# An antibody Fv against BolA-like protein 1

The binder covered a patch of BolA-like protein 1, from the Colletotrichum spaethianum species complex, made of a helix face, the following loop and strand, and neighbouring helices. All structures and binding effects described here were computed, and none was measured.

Target sequence: MSSATPVEDAIRTKVTAAFSPTTLEIYNDSHLHSHHKAMAGSTSKETHFRLVITSEAFKSKMQSARHRMVYALLREEMAREGGIHALQLKTLTPEEEERQKAKKAAEAQSSEDSA

Starting Fv: VH: QVQLQQSGPGLVKPSGTLSLTCAVSGASITNIVILSWVRQSPGRGLEWIGGIIFGRITNYSPSLKSRVTMSVDQPKNQFSLHLTSVTAADTAVYYCARRYNGKDYWGQGTLVTVSS VL: DIQLTQSPSSLSVSVGDRVTITCRASQAIDFLLAWYQQKPGKAPKLLLYAISNLHSGVPSRFSGSGSGTDFTLTISSLQPEDFATYYCQHRFFEWFFGGGTKVEIK

Here is the predicted structure of the unmutated complex.
């Protein structure tokens, strides 16, 4: 049976298969472009996405290379009519993700101590 | 420690249904997890049968799609394979597998023979 | 359908040899290429994913390279525990395995 969210399902399938991520967050922001409400030119509700992907596969790669890997993976979904129109990426290694969490925790603690 | 334990009959009659279950201990089978069934025979080597991603998104080999279903029993932390209308060509060692964070855990393998 | 053709189908080699195994895809598969090792009576074991990324616990003597349709697994100095059959795999919506390359003792 067809999925109610075929583009999101494709993203989950492809990204999970290719990168084996420890974090995969998919945000469908298509509603923030509400002017497209079922217009004759486009009926898709899956055109604008933000992805947060944490994977060891990004180790030793610059951000541009990581984004290119994701864009290459999702080429079909970005190219087809009614597919992904805008894709924002946050790509991390598990080590980078831990460092970000530690930095945010330290900033929160410092703010509380100053208060 | 993650362990995958397979169960199910090793002998199936032609035109019958091959049914296997994989019980997973020590880890979840939902969320960012790939669950897979793979079989291996002397003439065809390793053949991916299909998989389940996020405990709900199924994807089947095109050559087997009309005869295969897979399912998750989340309360029992198990996933299953059903292959209908079997013939001698379906005789193989069947494996289940779970992948998370680049780590593969495989079941012990089950030889299923299709024979009268 | 994507077909993966491995060569050679078998190798007779000695400990310490450099081993090269190739995998050719019938069409471009980007970075979606993995390598597995399998010993008799055992389940396959993942070695490399996304062409060149070592799976956790895999020794650095294993490496992968390639692009487009042509991919290579290299063992820089074969160890006794490396005698096994090696498979390449394409993972996308559909997963395809190569026919395998048996690496055996000379």
């Amino acid at each position: 049976m067809s999925s109610a969210t075929p583009v999101e399902d494709a993203i989950r399938t492809k990204v999970t298969a290719a990168f084996s991520p420890t974090t995969l967050e998919i945000y469908n922001d298509s509603h923030l472009h509400s002017h497209h409400k079922a217009m004759a030119g486009s009926t898709s509700k899956e055109t604008h996405f933000r992805l947060v992907i944490t994977s060891e596969a990004f180790k030793s790669k610059m951000q541009s290379a990581r984004h290119r890997m994701v864009y290459a993976l999702l080429r079909e979904e970005m190219a087809r009519e009614g597919g992904i129109h805008a894709l924002q990426l946050k790509t991390l290694t598990p080590e980078e993700e831990e460092r970000q969490k530690a930095k945010k925790a330290a900033e929160a603690q410092s703010s509380e101590d100053s208060a | 420690q993650v362990q995958l334990q397979q169960s199910g009959p090793g002998l199936v009659k032609p035109s019958g249904t091959l049914s296997l279950t994989c019980a997973v201990s020590g880890a979840s089978i939902t969320n960012i997890v790939i669950l897979s069934w793979v079989r291996q025979s002397p003439g065809r080597g390793l053949e991916w049968i299909g998989g389940i991603i996020f405990g709900r998104i199924t994807n089947y080999s095109p050559s087997l799609k009309s005869r295969v279903t897979m399912s998750v029993d989340q309360p029992k932390n198990q996933f299953s394979l059903h292959l209908t209308s079997v013939t001698a060509a379906d005789t193989a060692v069947y494996y289940c597998a779970r992948r998370y964070n680049g780590k593969d855990y495989w079941g012990q393998g089950t030889l299923v023979t299709v024979s009268s | 359908d994507i077909q993966l053709t491995q060569s050679p189908s078998s190798l007779s080699v000695s400990v310490g040899d450099r081993v090269t195994i190739t995998c050719r895809a019938s069409q471009a598969i980007d970075f979606l290429l993995a390598w597995y090792q399998q010993k008799p009576g055992k389940a396959p074991k993942l070695l490399l994913y996304a062409i060149s990324n070592l799976h956790s616990g895999v020794p650095s003597r294993f490496s992968g390279s390639g692009s487009g349709t042509d991919f290579t697994l290299t063992i820089s100095s074969l160890q006794p525990e490396d005698f096994a059959t090696y498979y390449c795999q394409h993972r996308f919506f559909e997963w395809f395995f190569g026919g395998g390359t048996k690496v055996e003792i000379k």

Binder residues carry H: (heavy) or L: (light), target residues have no prefix, and numbering is sequential along each chain. Each variant was compared with the parent, the best design up to that point.

## Loops along the target helix

The variant L:p.Leu32Met/L:p.Phe92Asp/L:p.Phe93Tyr was expected to reduce affinity sharply. In the parent, L:Leu32 had rested on Ala18, L:Phe92 on Lys14 and Leu73, and L:Phe93 on Thr13 and Lys14. The variant could not be placed reliably. A carboxylate beside Leu73 was a plausible cause, though no edit was tested alone.

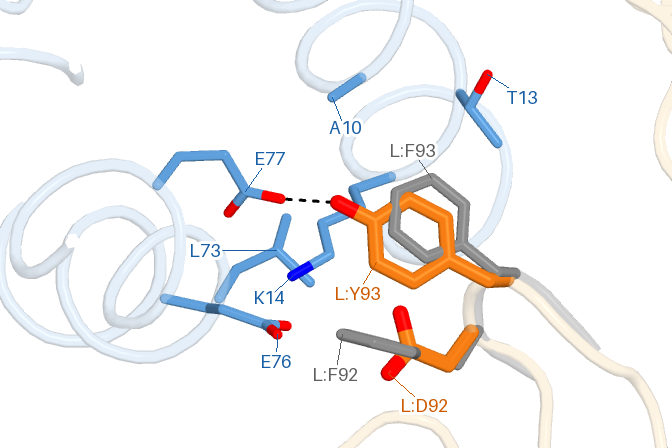
L:p.Phe92Asp and L:p.Phe93Tyr near Thr13, Lys14 and Leu73, with old side chains gray, new ones orange and target residues blue. These views use one predicted model apiece and draw its polar contacts as dashes; the description keeps to bonds found in a majority of the models.

H:p.Ile53Gln/H:p.Arg56Tyr was expected to reduce affinity. H:Ile53 had packed against Thr13 and Thr16, while H:Arg56 had formed a salt bridge with Asp9 close to the like-charged Arg12. No dependable binding position emerged, and losing either the nonpolar side chain or the charge could have been responsible.

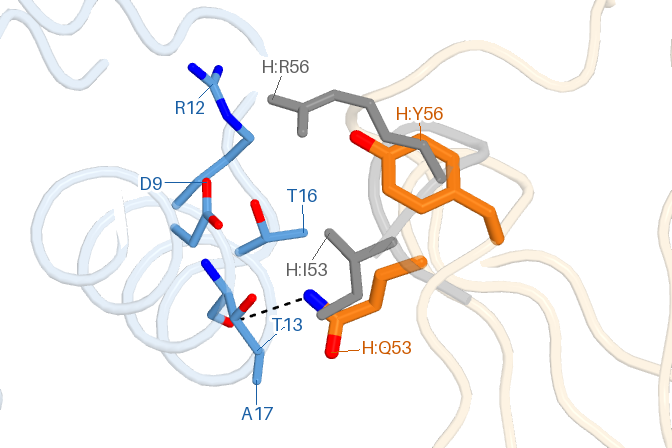
H:p.Ile53Gln/H:p.Arg56Tyr near Asp9, Arg12, Thr13 and Thr16.

## CDR-H3 and the flanking aromatics

With H:p.Arg99Asn/H:p.Tyr100His, expected affinity stayed about level. H:Asn99 hydrogen-bonded to Ser20, which the arginine had only grazed. However, H:His100 lost the tyrosine's contact with Thr22, and H:Asn101 and H:Gly102 lost their backbone hydrogen bonds to Ser20. The gain and losses may have cancelled.

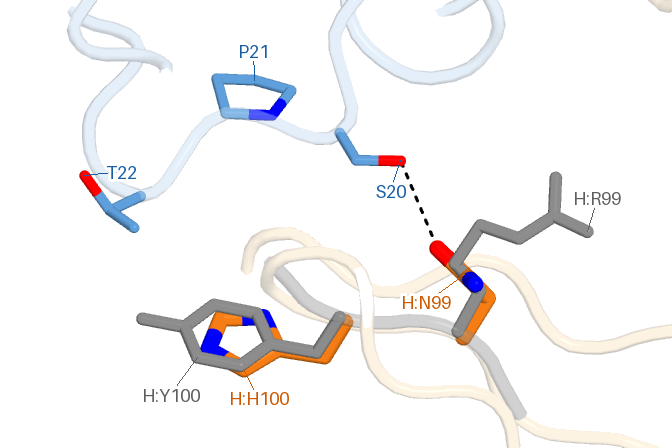
H:p.Arg99Asn/H:p.Tyr100His beside Ser20, Pro21 and Thr22.

H:p.Phe54Leu was expected to leave affinity essentially unchanged. Leucine kept the ring's contacts with Arg12 and Thr16 but no longer reached Leu24. Elsewhere, H:Ile57 picked up Thr13, L:Tyr49 met Glu56 and L:Phe93 met Ala17, while H:Arg56 was no longer close to Arg12. An aromatic ring appeared dispensable here.

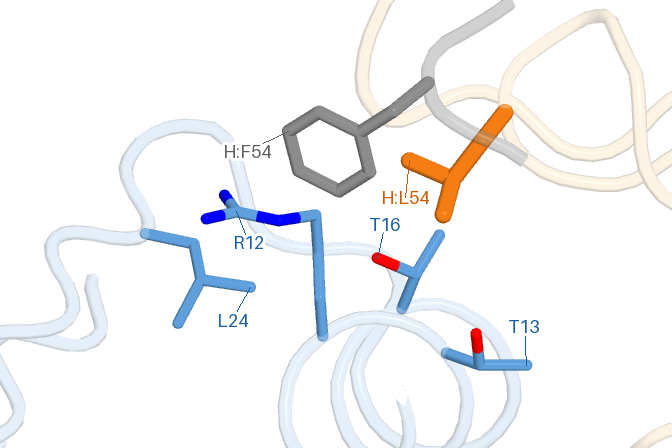
H:p.Phe54Leu among Arg12, Thr13, Thr16 and Leu24.

For H:p.Gly102Thr/L:p.Phe93Glu, little change in affinity was expected. H:Thr102 traded the glycine's backbone hydrogen bond to Ser20 for packing against Glu56, and H:Arg99 gained a hydrogen bond to Ser20. L:Glu93 kept Lys14 but lost Thr13 and lay near Glu76 and Glu77, where repulsion may have offset any benefit.

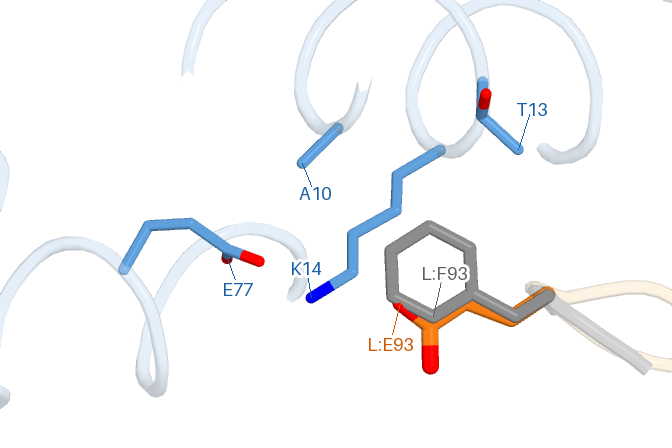
L:p.Phe93Glu near Thr13, Lys14 and Glu77.

## CDR-H2 over Thr13 and Thr16

A large reduction in affinity was expected from H:p.Ile53Ser. The isoleucine had covered Thr13 and Thr16, and with serine the complex could not be modelled with confidence. Threonines offer methyl groups for nonpolar packing, which a short, polar serine would cover poorly.

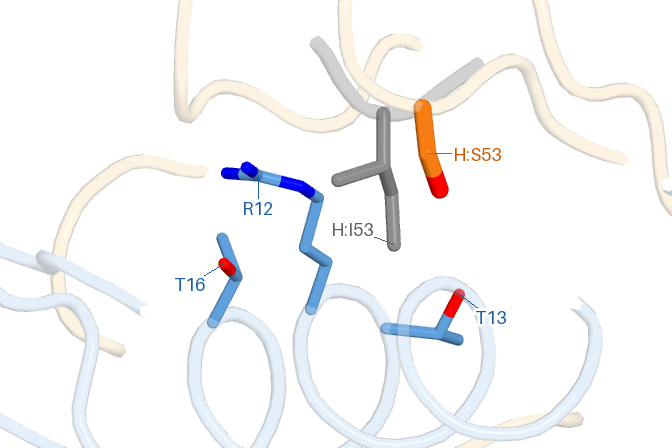
H:p.Ile53Ser, laid onto the parent's pose, near Arg12, Thr13 and Thr16.

H:p.Ile53Thr was also expected to reduce affinity greatly. Threonine retained isoleucine's beta branch, yet no reliable arrangement replaced the packing on Thr13 and Thr16. Branching alone was evidently insufficient, suggesting that this position needed a larger hydrocarbon surface.

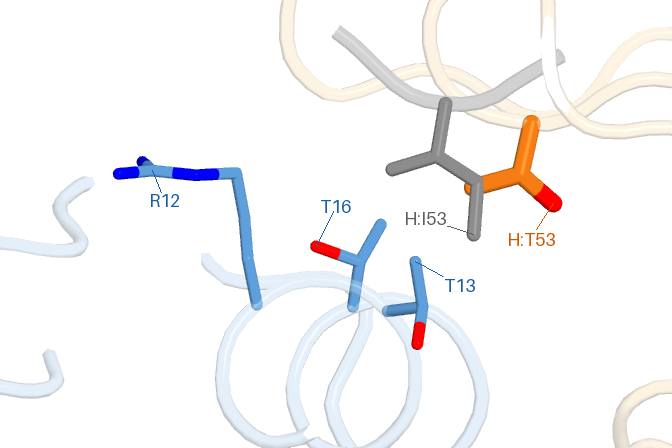
H:p.Ile53Thr near Arg12, Thr13 and Thr16.

H:p.Phe54Ala/L:p.Leu32Pro was expected to reduce affinity. The original residues had touched Arg12, Thr16 and Leu24, and Ala18, respectively, and the variant's placement was uncertain. Alanine removed bulk that leucine had largely preserved at H:54, while proline might have distorted CDR-L1. The two effects could not be separated.

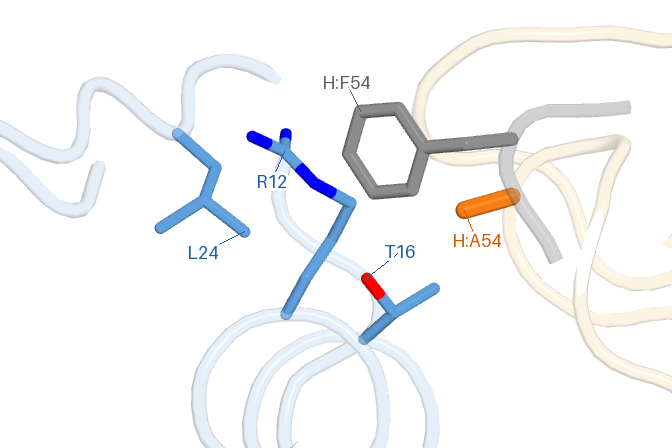
H:p.Phe54Ala near Arg12, Thr16 and Leu24.

## Around Phe19, Ser20 and Glu56

H:p.Gly102Leu/L:p.Asp30Glu was expected to enhance affinity. H:Leu102 kept the backbone hydrogen bond to Ser20 and added packing against Phe19, Ser20, Glu56 and Ala57, apparently filling space that glycine had left empty. L:Glu30 only brushed Ala72, where aspartate had brushed Ala72 and Arg75, and L:Phe93 gained Ala17. The contacts pointed to the leucine, although it was not tested alone. This variant became the parent.

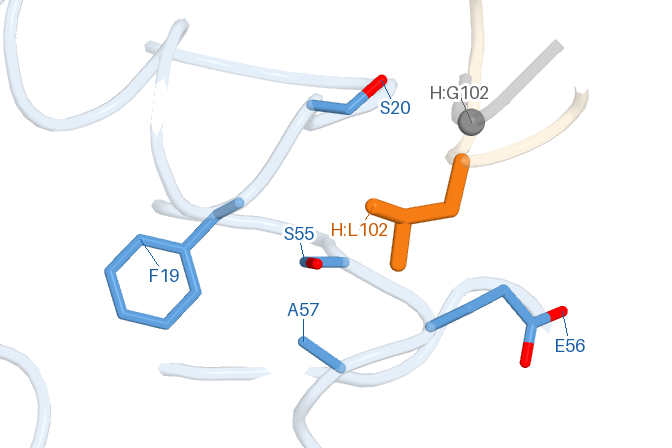
H:p.Gly102Leu among Phe19, Ser20, Glu56 and Ala57.

Expected affinity fell with H:p.Tyr100Ala/L:p.Tyr49Gly. H:Ala100 gave up Thr22 and scarcely reached Ser20, and the framework residue L:49 lost Glu56. H:Leu102 also lost Phe19, and L:Phe93 lost Ala17. Removing both rings seemed to loosen packing beyond the edited sites.

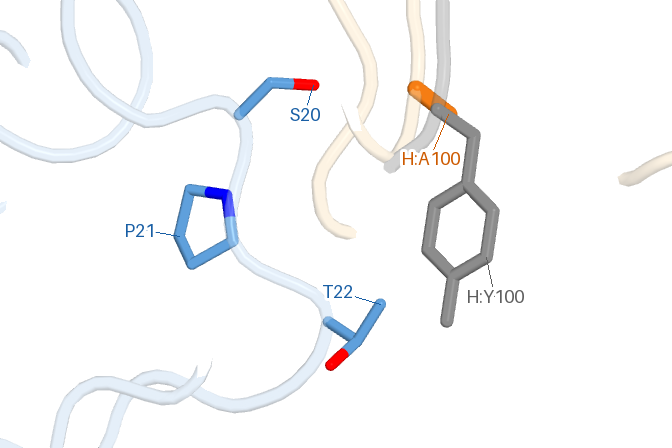
H:p.Tyr100Ala beside Ser20, Pro21 and Thr22.

H:p.Asn101Val/L:p.Phe31Leu/L:p.Tyr49His was expected to reduce affinity substantially. L:Phe31 had spanned Ala18, Phe19, Ala57 and Met69, whereas leucine reached only Lys61 and Met69. H:Val101 kept Thr22 and one hydrogen bond to Ser20 but lost the one between the two backbones, and L:His49 still met Glu56. The binder shifted, gaining contacts at Thr13, Phe19 and Ala72, while H:Ile32 lost Thr23, H:Tyr100 lost Thr22 and H:Leu102 lost Phe19. The missing L:Phe31 ring was a plausible but unproven cause.

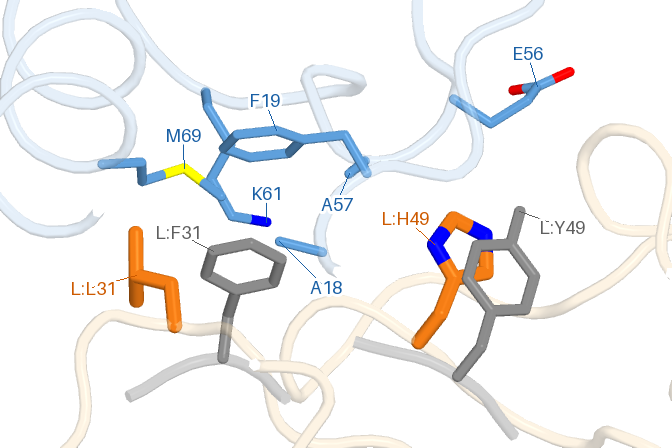
L:p.Phe31Leu and L:p.Tyr49His near Ala18, Phe19, Glu56, Ala57, Lys61 and Met69.

For H:p.Arg99Lys/H:p.Leu102Gly/L:p.Phe92Tyr, the expectation was a steep reduction in affinity. H:Gly102 kept its hydrogen bond to Ser20 but gave up all of the leucine's packing, the likeliest cost. L:Tyr92 matched phenylalanine's contacts with Lys14, Ala17, Ala18 and Leu73. Closer contact between H:Lys99 and Ser20, and a new salt bridge from L:Glu30 to Arg75, did not compensate.

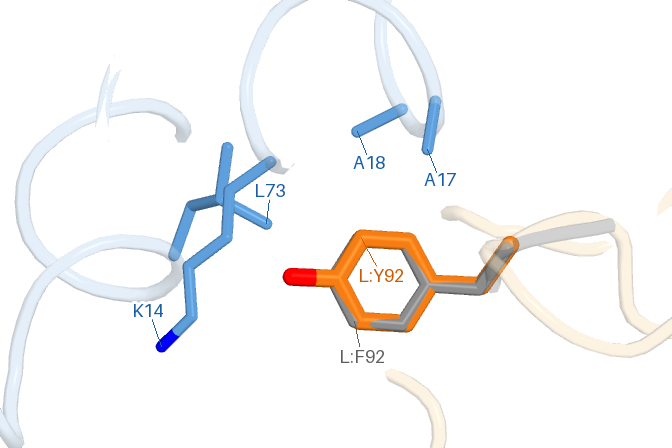
L:p.Phe92Tyr among Lys14, Ala17, Ala18 and Leu73.

## The heavy chain across the target loop and strand

On its own, H:p.Ile32Leu was expected to enhance affinity. In CDR-H1, isoleucine had touched Pro21 and Thr23, and leucine added Thr22 and Leu24, although H:Ile53 lost Thr16. Moving the branch one carbon outward probably fitted the strand better. The edit was carried forward.

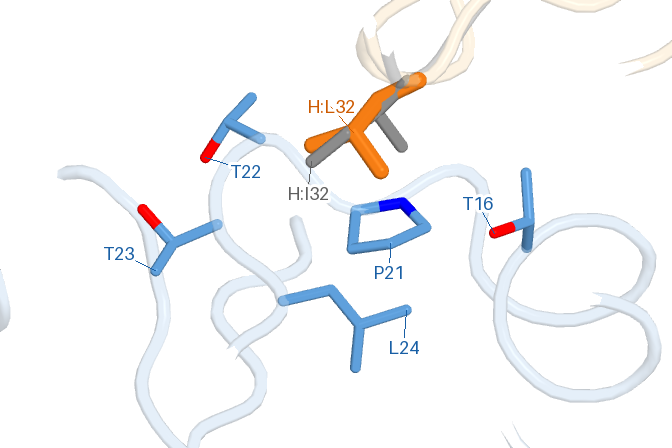
H:p.Ile32Leu beside Pro21, Thr22, Thr23 and Leu24.

H:p.Ile34Leu/H:p.Phe54Leu/H:p.Leu102Phe was expected to enhance affinity as well. H:Leu34 lost the isoleucine's contacts with Thr16 and Ala17, and H:Leu54 kept Arg12 and Thr16 but lost Thr13. H:Phe102 had the same partners as leucine. Its ring may have filled the site more completely, but the contacts did not explain the gain. All three edits passed into the parent.

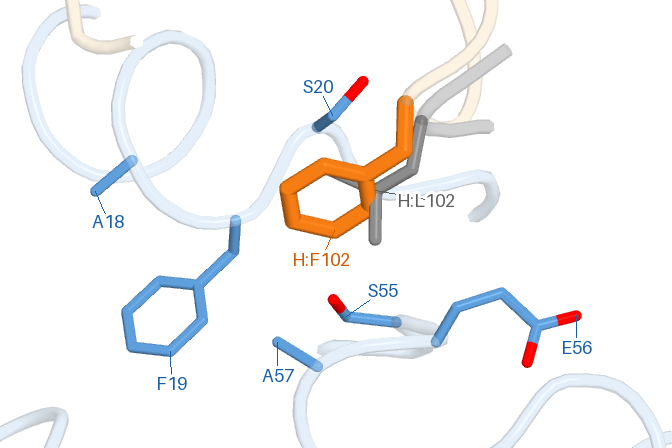
H:p.Leu102Phe among Phe19, Ser20, Glu56 and Ala57.

H:p.Phe102Gly was expected to reduce affinity severely. The backbone hydrogen bond to Ser20 survived, but the packing against Phe19, Ser20, Glu56 and Ala57 disappeared. This single edit isolated the side chain's contribution and supported the reading of the earlier leucine variants.

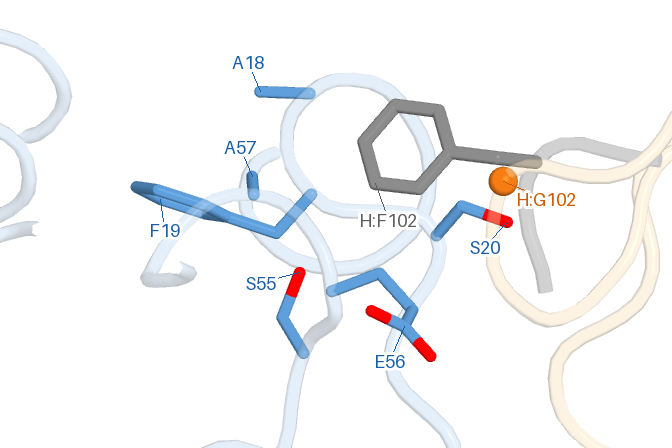
H:p.Phe102Gly among Phe19, Ser20, Glu56 and Ala57.

## The whole interface

The best design carried H:p.Ile32Leu/H:p.Ile34Leu/H:p.Phe54Leu/H:p.Gly102Phe/L:p.Asp30Glu. Its interface was modelled with confidence, and its expected affinity was far above that of the starting Fv.

Final Fv: VH: QVQLQQSGPGLVKPSGTLSLTCAVSGASITNLVLLSWVRQSPGRGLEWIGGIILGRITNYSPSLKSRVTMSVDQPKNQFSLHLTSVTAADTAVYYCARRYNFKDYWGQGTLVTVSS VL: DIQLTQSPSSLSVSVGDRVTITCRASQAIEFLLAWYQQKPGKAPKLLLYAISNLHSGVPSRFSGSGSGTDFTLTISSLQPEDFATYYCQHRFFEWFFGGGTKVEIK

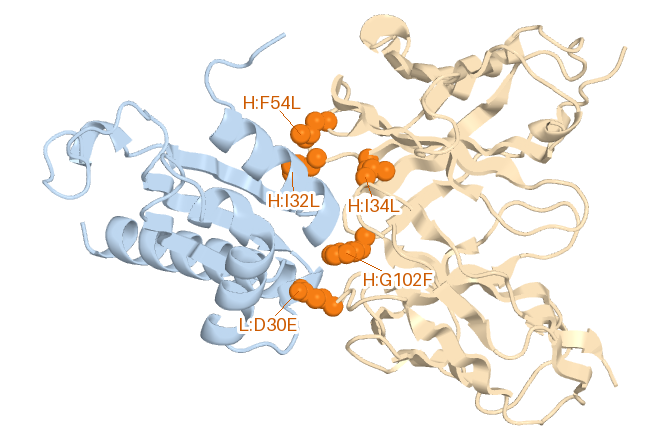
The final complex, with the target pale blue, the binder pale orange and side chains that differ from the start as orange spheres.

The predictions favored nonpolar packing around the hydrogen bonds from the CDR-H3 backbone to Ser20. Single edits gave the clearest preferences: a large hydrophobic side chain at H:102 against Phe19, Glu56 and Ala57, isoleucine at H:53 over Thr13 and Thr16, and leucine at H:32 along Pro21 to Leu24. Either leucine or phenylalanine suited H:54.

Combined edits more tentatively favored keeping the rings at L:31 by Phe19 and Met69, at L:92 by Ala18 and Leu73, and at H:100 and L:49 by Thr22 and Glu56. The choices to avoid were glycine at H:102 and small polar residues at H:53. Added polar contacts were not predicted to make up for lost hydrophobic packing.